Nanobody variants against the ribosomal silencing factor RsfS

The target is RsfS from Thermotogota: MRDVLEELRLLLKLMREKEAIDPVVLDMRKTPLPTDYFVIVTANSQIHMGALRDAIVEFFESNGHPLIYFDKGTNYDWLLIDAGDIVVHVFTQRGREFYDLEGLWETTAVRLD

The starting binder is a nanobody of 121 residues: QVQLVESGGALVQPGGSLRLSCAASGFVSRIYIDRWYRQAPGKEREWVAYIYSLSGKTSYEDSVKGRFTISRDDARNTVYLQMNSLKPEDTAVYYCAKLELSRRYSLDISWGQGTQVTVSS

Computed backbone of the complex, before any changes:
Amino acid sequence: MRDVLEELRLLLKLMREKEAIDPVVLDMRKTPLPTDYFVIVTANSQIHMGALRDAIVEFFESNGHPLIYFDKGTNYDWLLIDAGDIVVHVFTQRGREFYDLEGLWETTAVRLD
Amino acid sequence: QVQLVESGGALVQPGGSLRLSCAASGFVSRIYIDRWYRQAPGKEREWVAYIYSLSGKTSYEDSVKGRFTISRDDARNTVYLQMNSLKPEDTAVYYCAKLELSRRYSLDISWGQGTQVTVSS
Repeated sequence: MRDVLEELRLLLKLMREKEAIDPVVLDMRKTPLPTDYFVIVTANSQIHMGALRDAIVEFFESNGHPLIYFDKGTNYDWLLIDAGDIVVHVFTQRGREFYDLEGLWETTAVRLD
Repeated sequence: QVQLVESGGALVQPGGSLRLSCAASGFVSRIYIDRWYRQAPGKEREWVAYIYSLSGKTSYEDSVKGRFTISRDDARNTVYLQMNSLKPEDTAVYYCAKLELSRRYSLDISWGQGTQVTVSS
């Protein structure tokens, strides 16, 4: 049994160490989506997005947490890592503002701090 | 996938009003953002208004606040843009867009073909 809140804490610590910007965790369990948590962060560049994606992938794999899917590539405003009960969204600032995932889920998801 | 058709664009005098419609057909997710954009001659396409499916919250670009209202008719699967107090600088092709939740927790975007609004005397 994995303690998902402890895993989220460690993931946030890793992302802070890798200089991810403005991390937000949304509790998605009351939404119709088949996942428990979104983690949303901003990268300062597309290169930084790739570095964050690679670190997040390694974090889950090294913790014995299988990934369902993750985006590859270097020229996006949005990369997604699907770990099943956790989905990590890495945006550029432009992408985060354009897609406004936080606004979309504002009334049904619960922001954790 | 979803198809979007705008209508309601016209020539109108300054100070006038116009209502644009964007009808969606095909399969439509329950989780989406409806948006209006516009593109004036020689300019980049810019956002105008958003409406979110879950909250019903609206957001507007500063130059249209208080003059434009976005709304949605779920039964007709149609989004509207009510434009009041129109100015010559509102002259543009207006596009609707729908950002729909995809299977991978991302948003897919669909665009309409546009409807022309011209504000001149």

The site centers on the target's helical Phe98, Tyr99, Leu104 and Trp105, with acidic Asp100 and Glu106 among them. The binder's third loop, CDR3, also reaches the target's strands around Trp78 and its loop around Pro34. Numbering runs sequentially along each chain and follows no antibody scheme. All structures and binding outcomes here are computed, and none is measured in the lab.

In the binder, Tyr32 of CDR1 grazes target Leu104, while Tyr52 of CDR2 hydrogen-bonds to target Asp100 and rests against Gly103 and Leu104. What does Y32S+Y52H do to binding? It weakens predicted binding, so the start remains the incumbent, the best design so far. The variant has no reliable pose. The shorter histidine might not reach Asp100, but this pair alone cannot show which mutation is responsible.

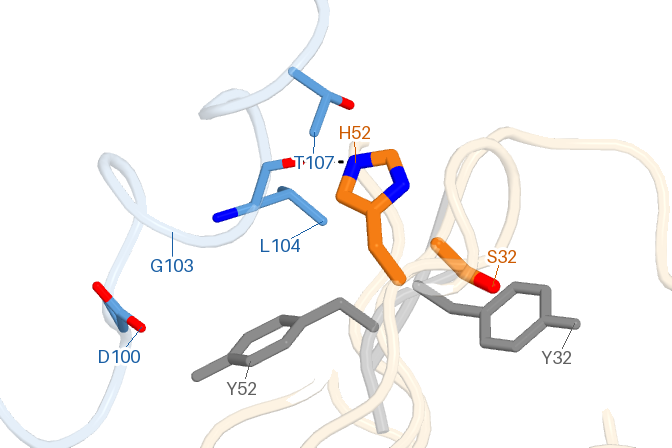
Y32S+Y52H near target Asp100, Gly103, Leu104 and Thr107, with old side chains gray, new ones orange and target residues blue. Only one of the repeated predictions is pictured each time, with dashes for its possible hydrogen bonds; only those that persist from model to model count as bonds in the text.

Binder Leu54 lies against target Trp105, and binder Arg104 against target Tyr69. Will L54M+R104V let the binder engage the target more strongly? No, less strongly, by prediction. Its placement is uncertain, and the cost could come from methionine's flexibility, valine's short reach, or both.

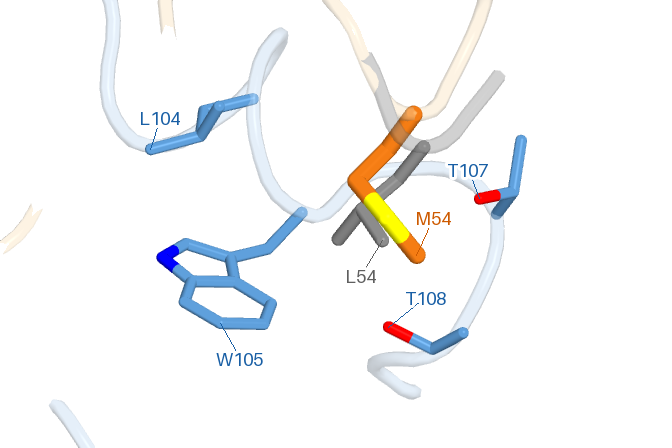
L54M beside target Leu104, Trp105, Thr107 and Thr108.

Binder Arg35 hydrogen-bonds to the backbone of target Phe98. Does R35N help or hurt? It hurts computed binding. No dependable pose emerges, but asparagine is probably too short to span the same gap.

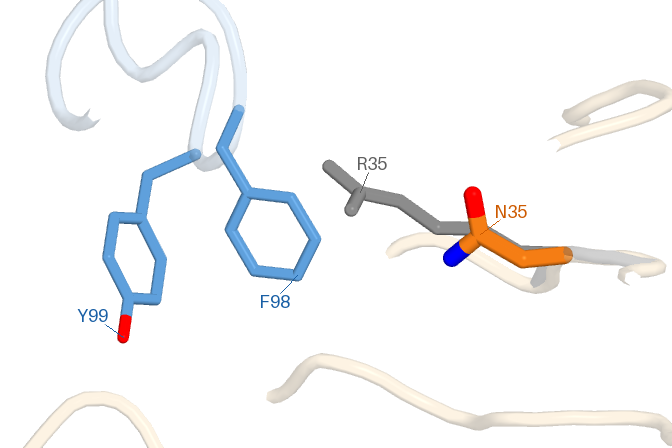
R35N laid onto the earlier design's pose, with target Phe98 and Tyr99.

Binder Arg104, in CDR3, leans on Tyr69 in a target strand. Does R104N impair binding? Yes, predicted binding is impaired. The new contacts are unresolved, though a long arginine plausibly covers an aromatic ring better than a small amide can.

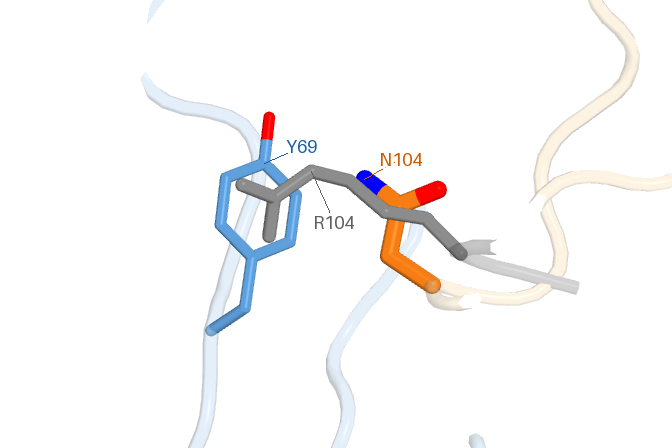
R104N beside target Tyr69.

Binder Tyr32 only brushes target Leu104, whereas binder Leu107 nestles among target Trp78, Tyr99 and Leu101. Which binds more strongly, Y32I+L107V or the incumbent? The incumbent is predicted to. The variant cannot be placed with confidence. Valine may underfill that hydrophobic patch, but its effect is entangled with the change at position 32.

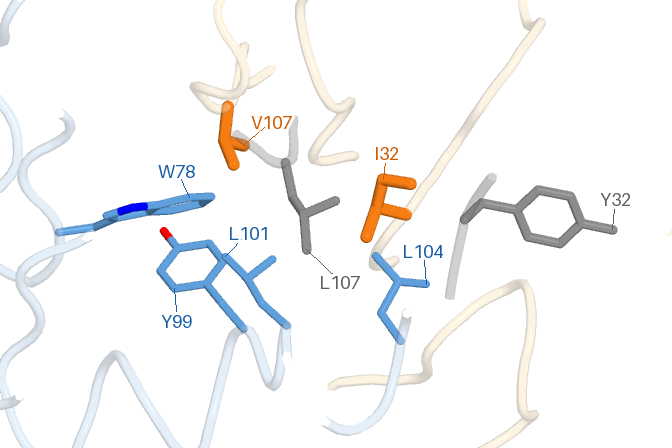
Y32I+L107V with target Trp78, Tyr99, Leu101 and Leu104.

Binder Tyr32 has just that marginal contact with target Leu104. Does Y32S alone improve binding, or is it a liability? It improves predicted binding greatly, and the variant becomes the incumbent. Ser32 touches Leu104 just as lightly, so the contacts do not explain the gain. Perhaps a small residue lets CDR1 settle more easily. The result also points to Y52H as the harmful half of the first variant.

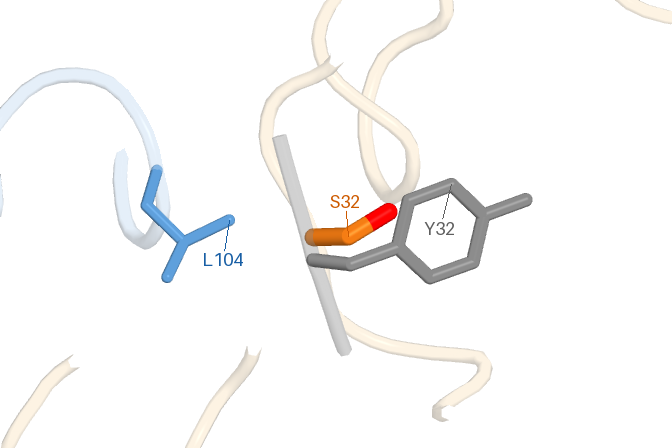
Y32S beside target Leu104.

With Ser32 carried forward, binder Arg35 still bonds to the backbone of target Phe98. What does R35V do to binding? It weakens modelled binding sharply. There is no trustworthy structure to inspect, but a valine side chain cannot donate a hydrogen bond, which likely contributes.

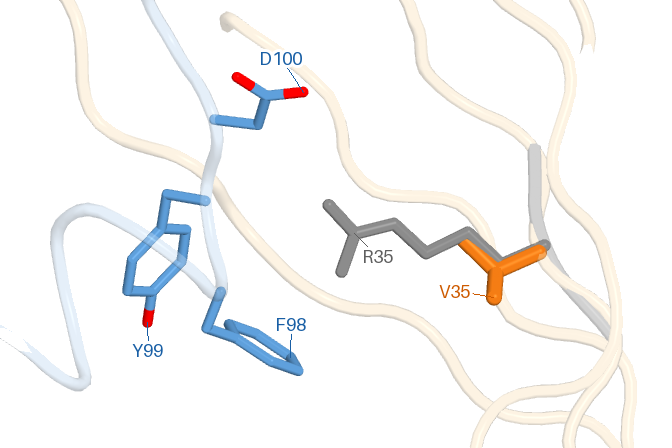
R35V laid onto the earlier design's pose, with target Phe98, Tyr99 and Asp100.

Binder Leu99, in CDR3, sits against target Tyr99. Will L99V let the binder engage more strongly? No, far less strongly in the prediction, and its pose is unsettled. Valine is still hydrophobic, so leucine's length and shape seem to matter here.

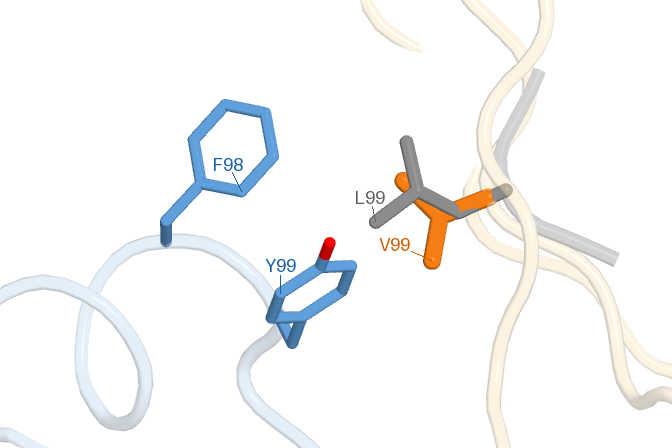
L99V beside target Phe98 and Tyr99.

Binder Ile33, in CDR1, makes a nonpolar contact with target Leu104. Does I33Q help or hurt? It hurts predicted binding badly. No clear arrangement results, though a polar amide is presumably a poor partner for leucine, since burying it means giving up water.

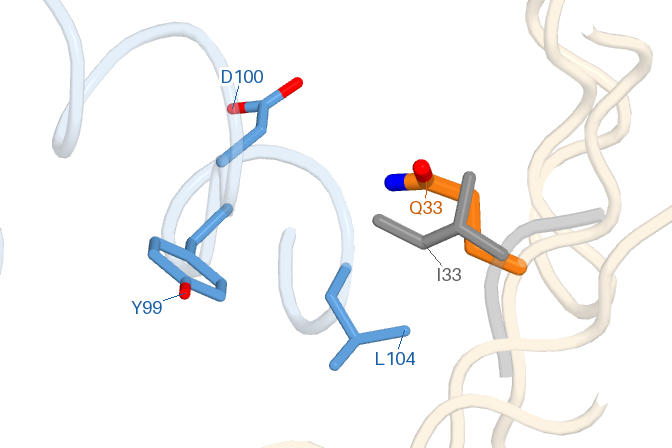
I33Q with target Tyr99, Asp100 and Leu104.

R35L puts a leucine where binder Arg35 reaches the backbone of target Phe98. Does it impair binding? Yes, computed binding is severely impaired, with no credible pose. Asparagine, valine and leucine all fall short, suggesting that this position needs arginine's combination of reach, charge and hydrogen-bond donors.

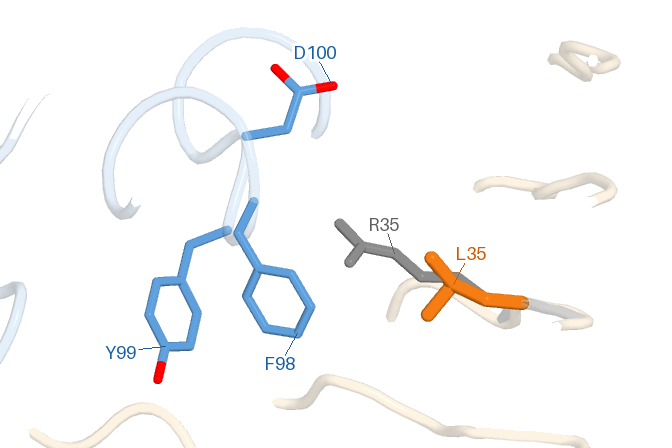
R35L laid onto the earlier design's pose, with target Phe98, Tyr99 and Asp100.

Binder Ser32 skims target Leu104. Binder Tyr105 fits among target Leu33, Pro34, Thr35, Phe38, Asp82 and Val87, and hydrogen-bonds to the Pro34 backbone. Which binds more strongly, S32Y+Y105I or the incumbent? The incumbent, by a wide predicted margin. The variant's contacts are unknown. Isoleucine lacks tyrosine's ring and hydroxyl, but restoring Tyr32 undoes a large gain and could explain the drop by itself.

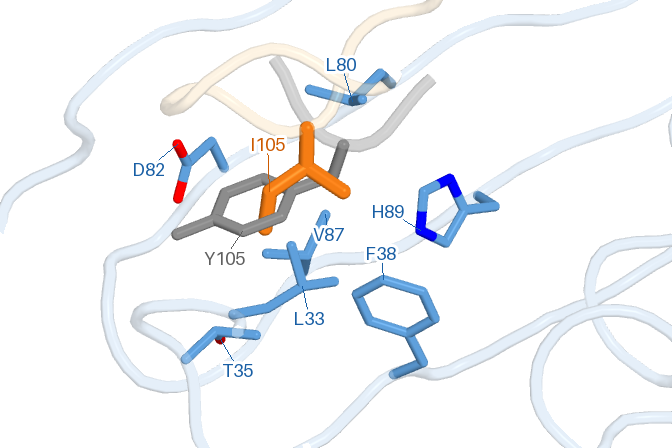
Y105I with target Leu33, Thr35, Phe38, Leu80, Asp82, Val87 and His89.

Binder Tyr105 occupies that niche by target Pro34, and its neighbor Ser106 touches target Trp78. Does Y105M+S106V improve binding, or is it a liability? It is a serious liability in the prediction and leaves the pose in doubt. Losing tyrosine's packing and hydrogen bond is a plausible cause, although a branched valine could also disturb the loop.

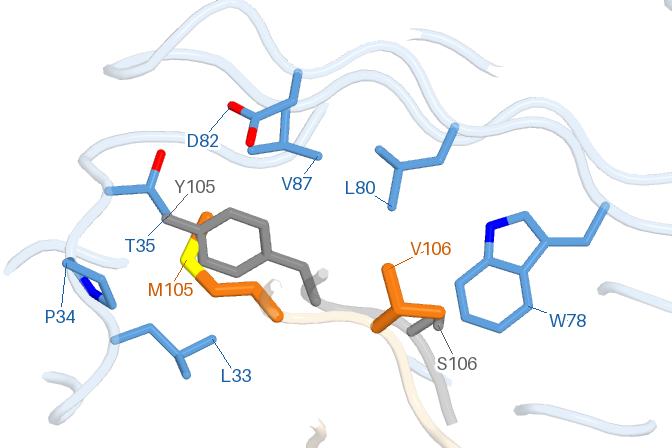
Y105M+S106V with target Leu33, Pro34, Thr35, Trp78, Leu80, Asp82 and Val87.

Binder Ser106 contacts only target Trp78. What does S106K do to binding? It strengthens predicted binding and joins Y32S in the incumbent. Lys106 forms a salt bridge with target Asp71, hydrogen-bonds to the Trp78 backbone and lies along Trp78 and Leu80. Binder Tyr105 also gains contact with target Leu80. Lysine seems to suit this spot because its hydrocarbon stem crosses a nonpolar surface while its charged tip meets an acid.

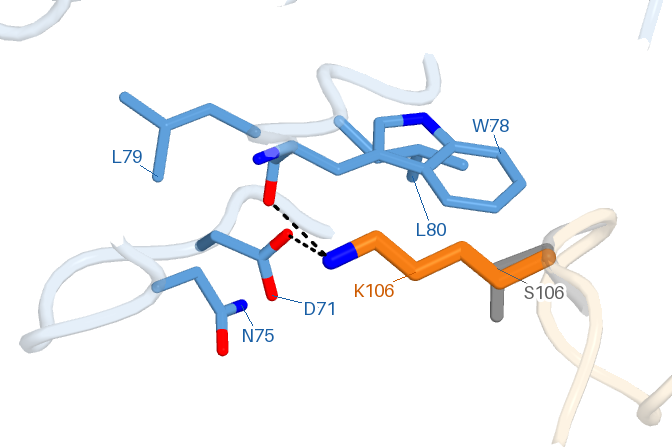
S106K with target Asp71, Asn75, Trp78, Leu79 and Leu80.

Binder Leu99 offers a nonpolar side chain to target Tyr99. Will L99Q let the binder engage more strongly? No, modelled binding is much weaker. Gln99 keeps the contact and even adds a hydrogen bond to the Tyr99 backbone, so the contacts alone do not account for the loss. The bond may not repay the cost of burying an amide. Together with L99V, this suggests a need for both leucine's shape and its nonpolar character.

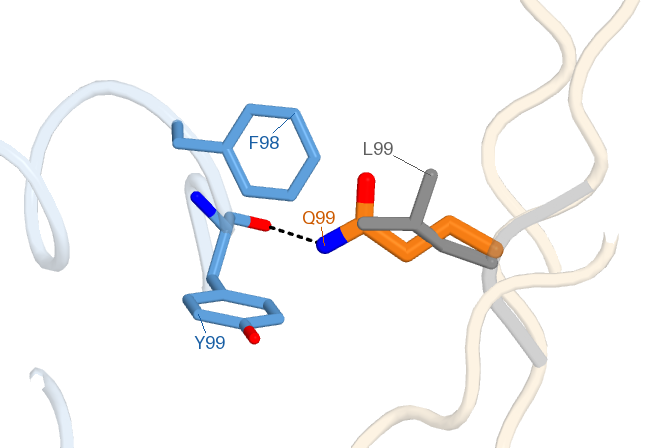
L99Q beside target Phe98 and Tyr99.

Binder Leu54, in CDR2, rests on target Trp105. Does L54I help or hurt? Neither: predicted binding is about the same, and the incumbent keeps leucine. Ile54 touches target Leu104 and Thr108 as well as Trp105, and binder Ile33 picks up target Asp100, but binder Leu101 loses target Trp105. The packing appears to be redistributed without a net benefit.

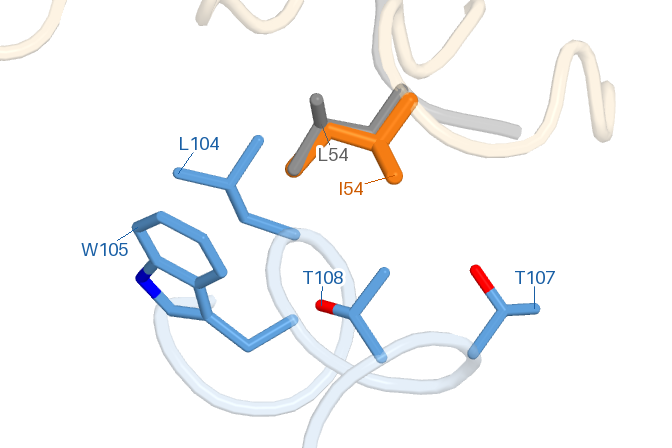
L54I with target Leu104, Trp105, Thr107 and Thr108.

Binder Lys57 forms a salt bridge with target Glu106, and binder Ile109 touches target Phe98. Does K57R+I109P impair binding? No, it improves computed binding, and both mutations enter the incumbent. Arg57 keeps the salt bridge and Pro109 stays against Phe98. Binder Leu99 and framework Trp111 now meet Phe98 too, and binder Ile33 reaches target Asp100. Proline may stiffen the end of CDR3, and arginine may pair better with glutamate, but neither mutation is tested alone.

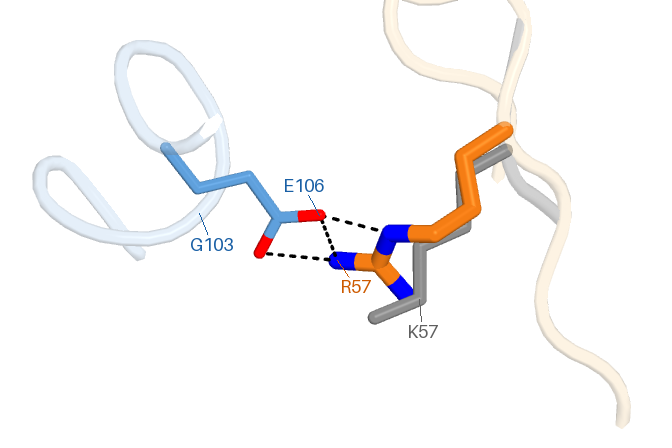
K57R beside target Gly103 and Glu106.

Binder Arg35 bonds to the backbone of target Phe98, while binder Leu107 now contacts target Trp78, Tyr99, Leu101 and Leu104. Which binds more strongly, R35Y+L107V or the incumbent? The incumbent is predicted to bind far more strongly. The variant yields no convincing pose. Every other replacement of Arg35 also loses ground, so that change may suffice, and the share due to Val107 remains unknown.

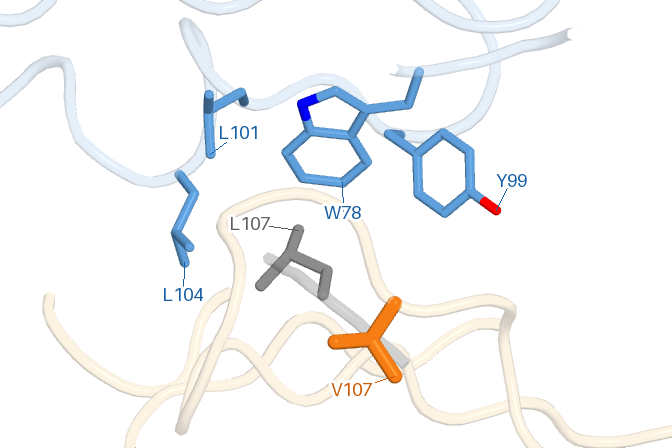
L107V laid onto the earlier design's pose, with target Trp78, Tyr99, Leu101 and Leu104.

The best design overall carries Y32S+K57R+S106K+I109P. It has a confidently modelled interface and is predicted to bind far better than the start.

Its sequence is: QVQLVESGGALVQPGGSLRLSCAASGFVSRISIDRWYRQAPGKEREWVAYIYSLSGRTSYEDSVKGRFTISRDDARNTVYLQMNSLKPEDTAVYYCAKLELSRRYKLDPSWGQGTQVTVSS

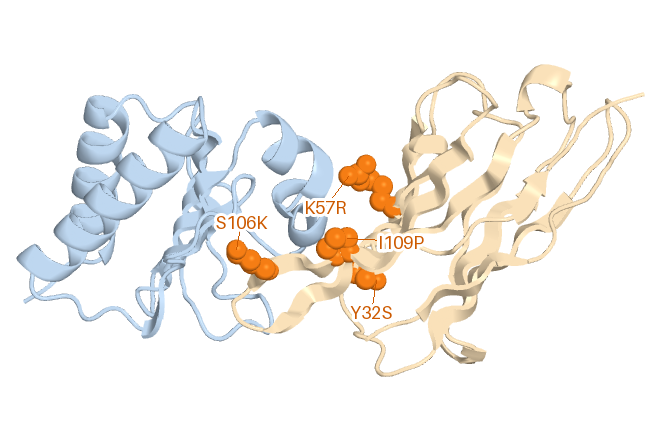
The whole final complex, with the target pale blue, the binder pale orange and side chains that differ from the start as orange spheres.

Over the helical part of the RsfS site, the predictions favor closely fitted nonpolar side chains: binder Ile33 against target Leu104, binder Leu99 against target Phe98 and Tyr99, and leucine or isoleucine at binder position 54 against target Trp105. Binder Tyr105 and Leu107 pack broadly and look worth keeping, though they are only ever changed alongside other mutations.

Around that core, the predictions favor long side chains with polar ends. Binder Arg35 reaches the target's Phe98 backbone, binder Tyr52 bonds to target Asp100, and binder Arg104 covers target Tyr69. Positive charges at binder positions 57 and 106 pair with target Glu106 and Asp71, respectively. In the binder, a small serine is preferred to tyrosine at 32, and Arg57 and Pro109 are favored as a pair. The predictions argue against shortening the binder's side chains at 35, 99 or 104, and against polar glutamine at 33 or 99, even where it adds a hydrogen bond.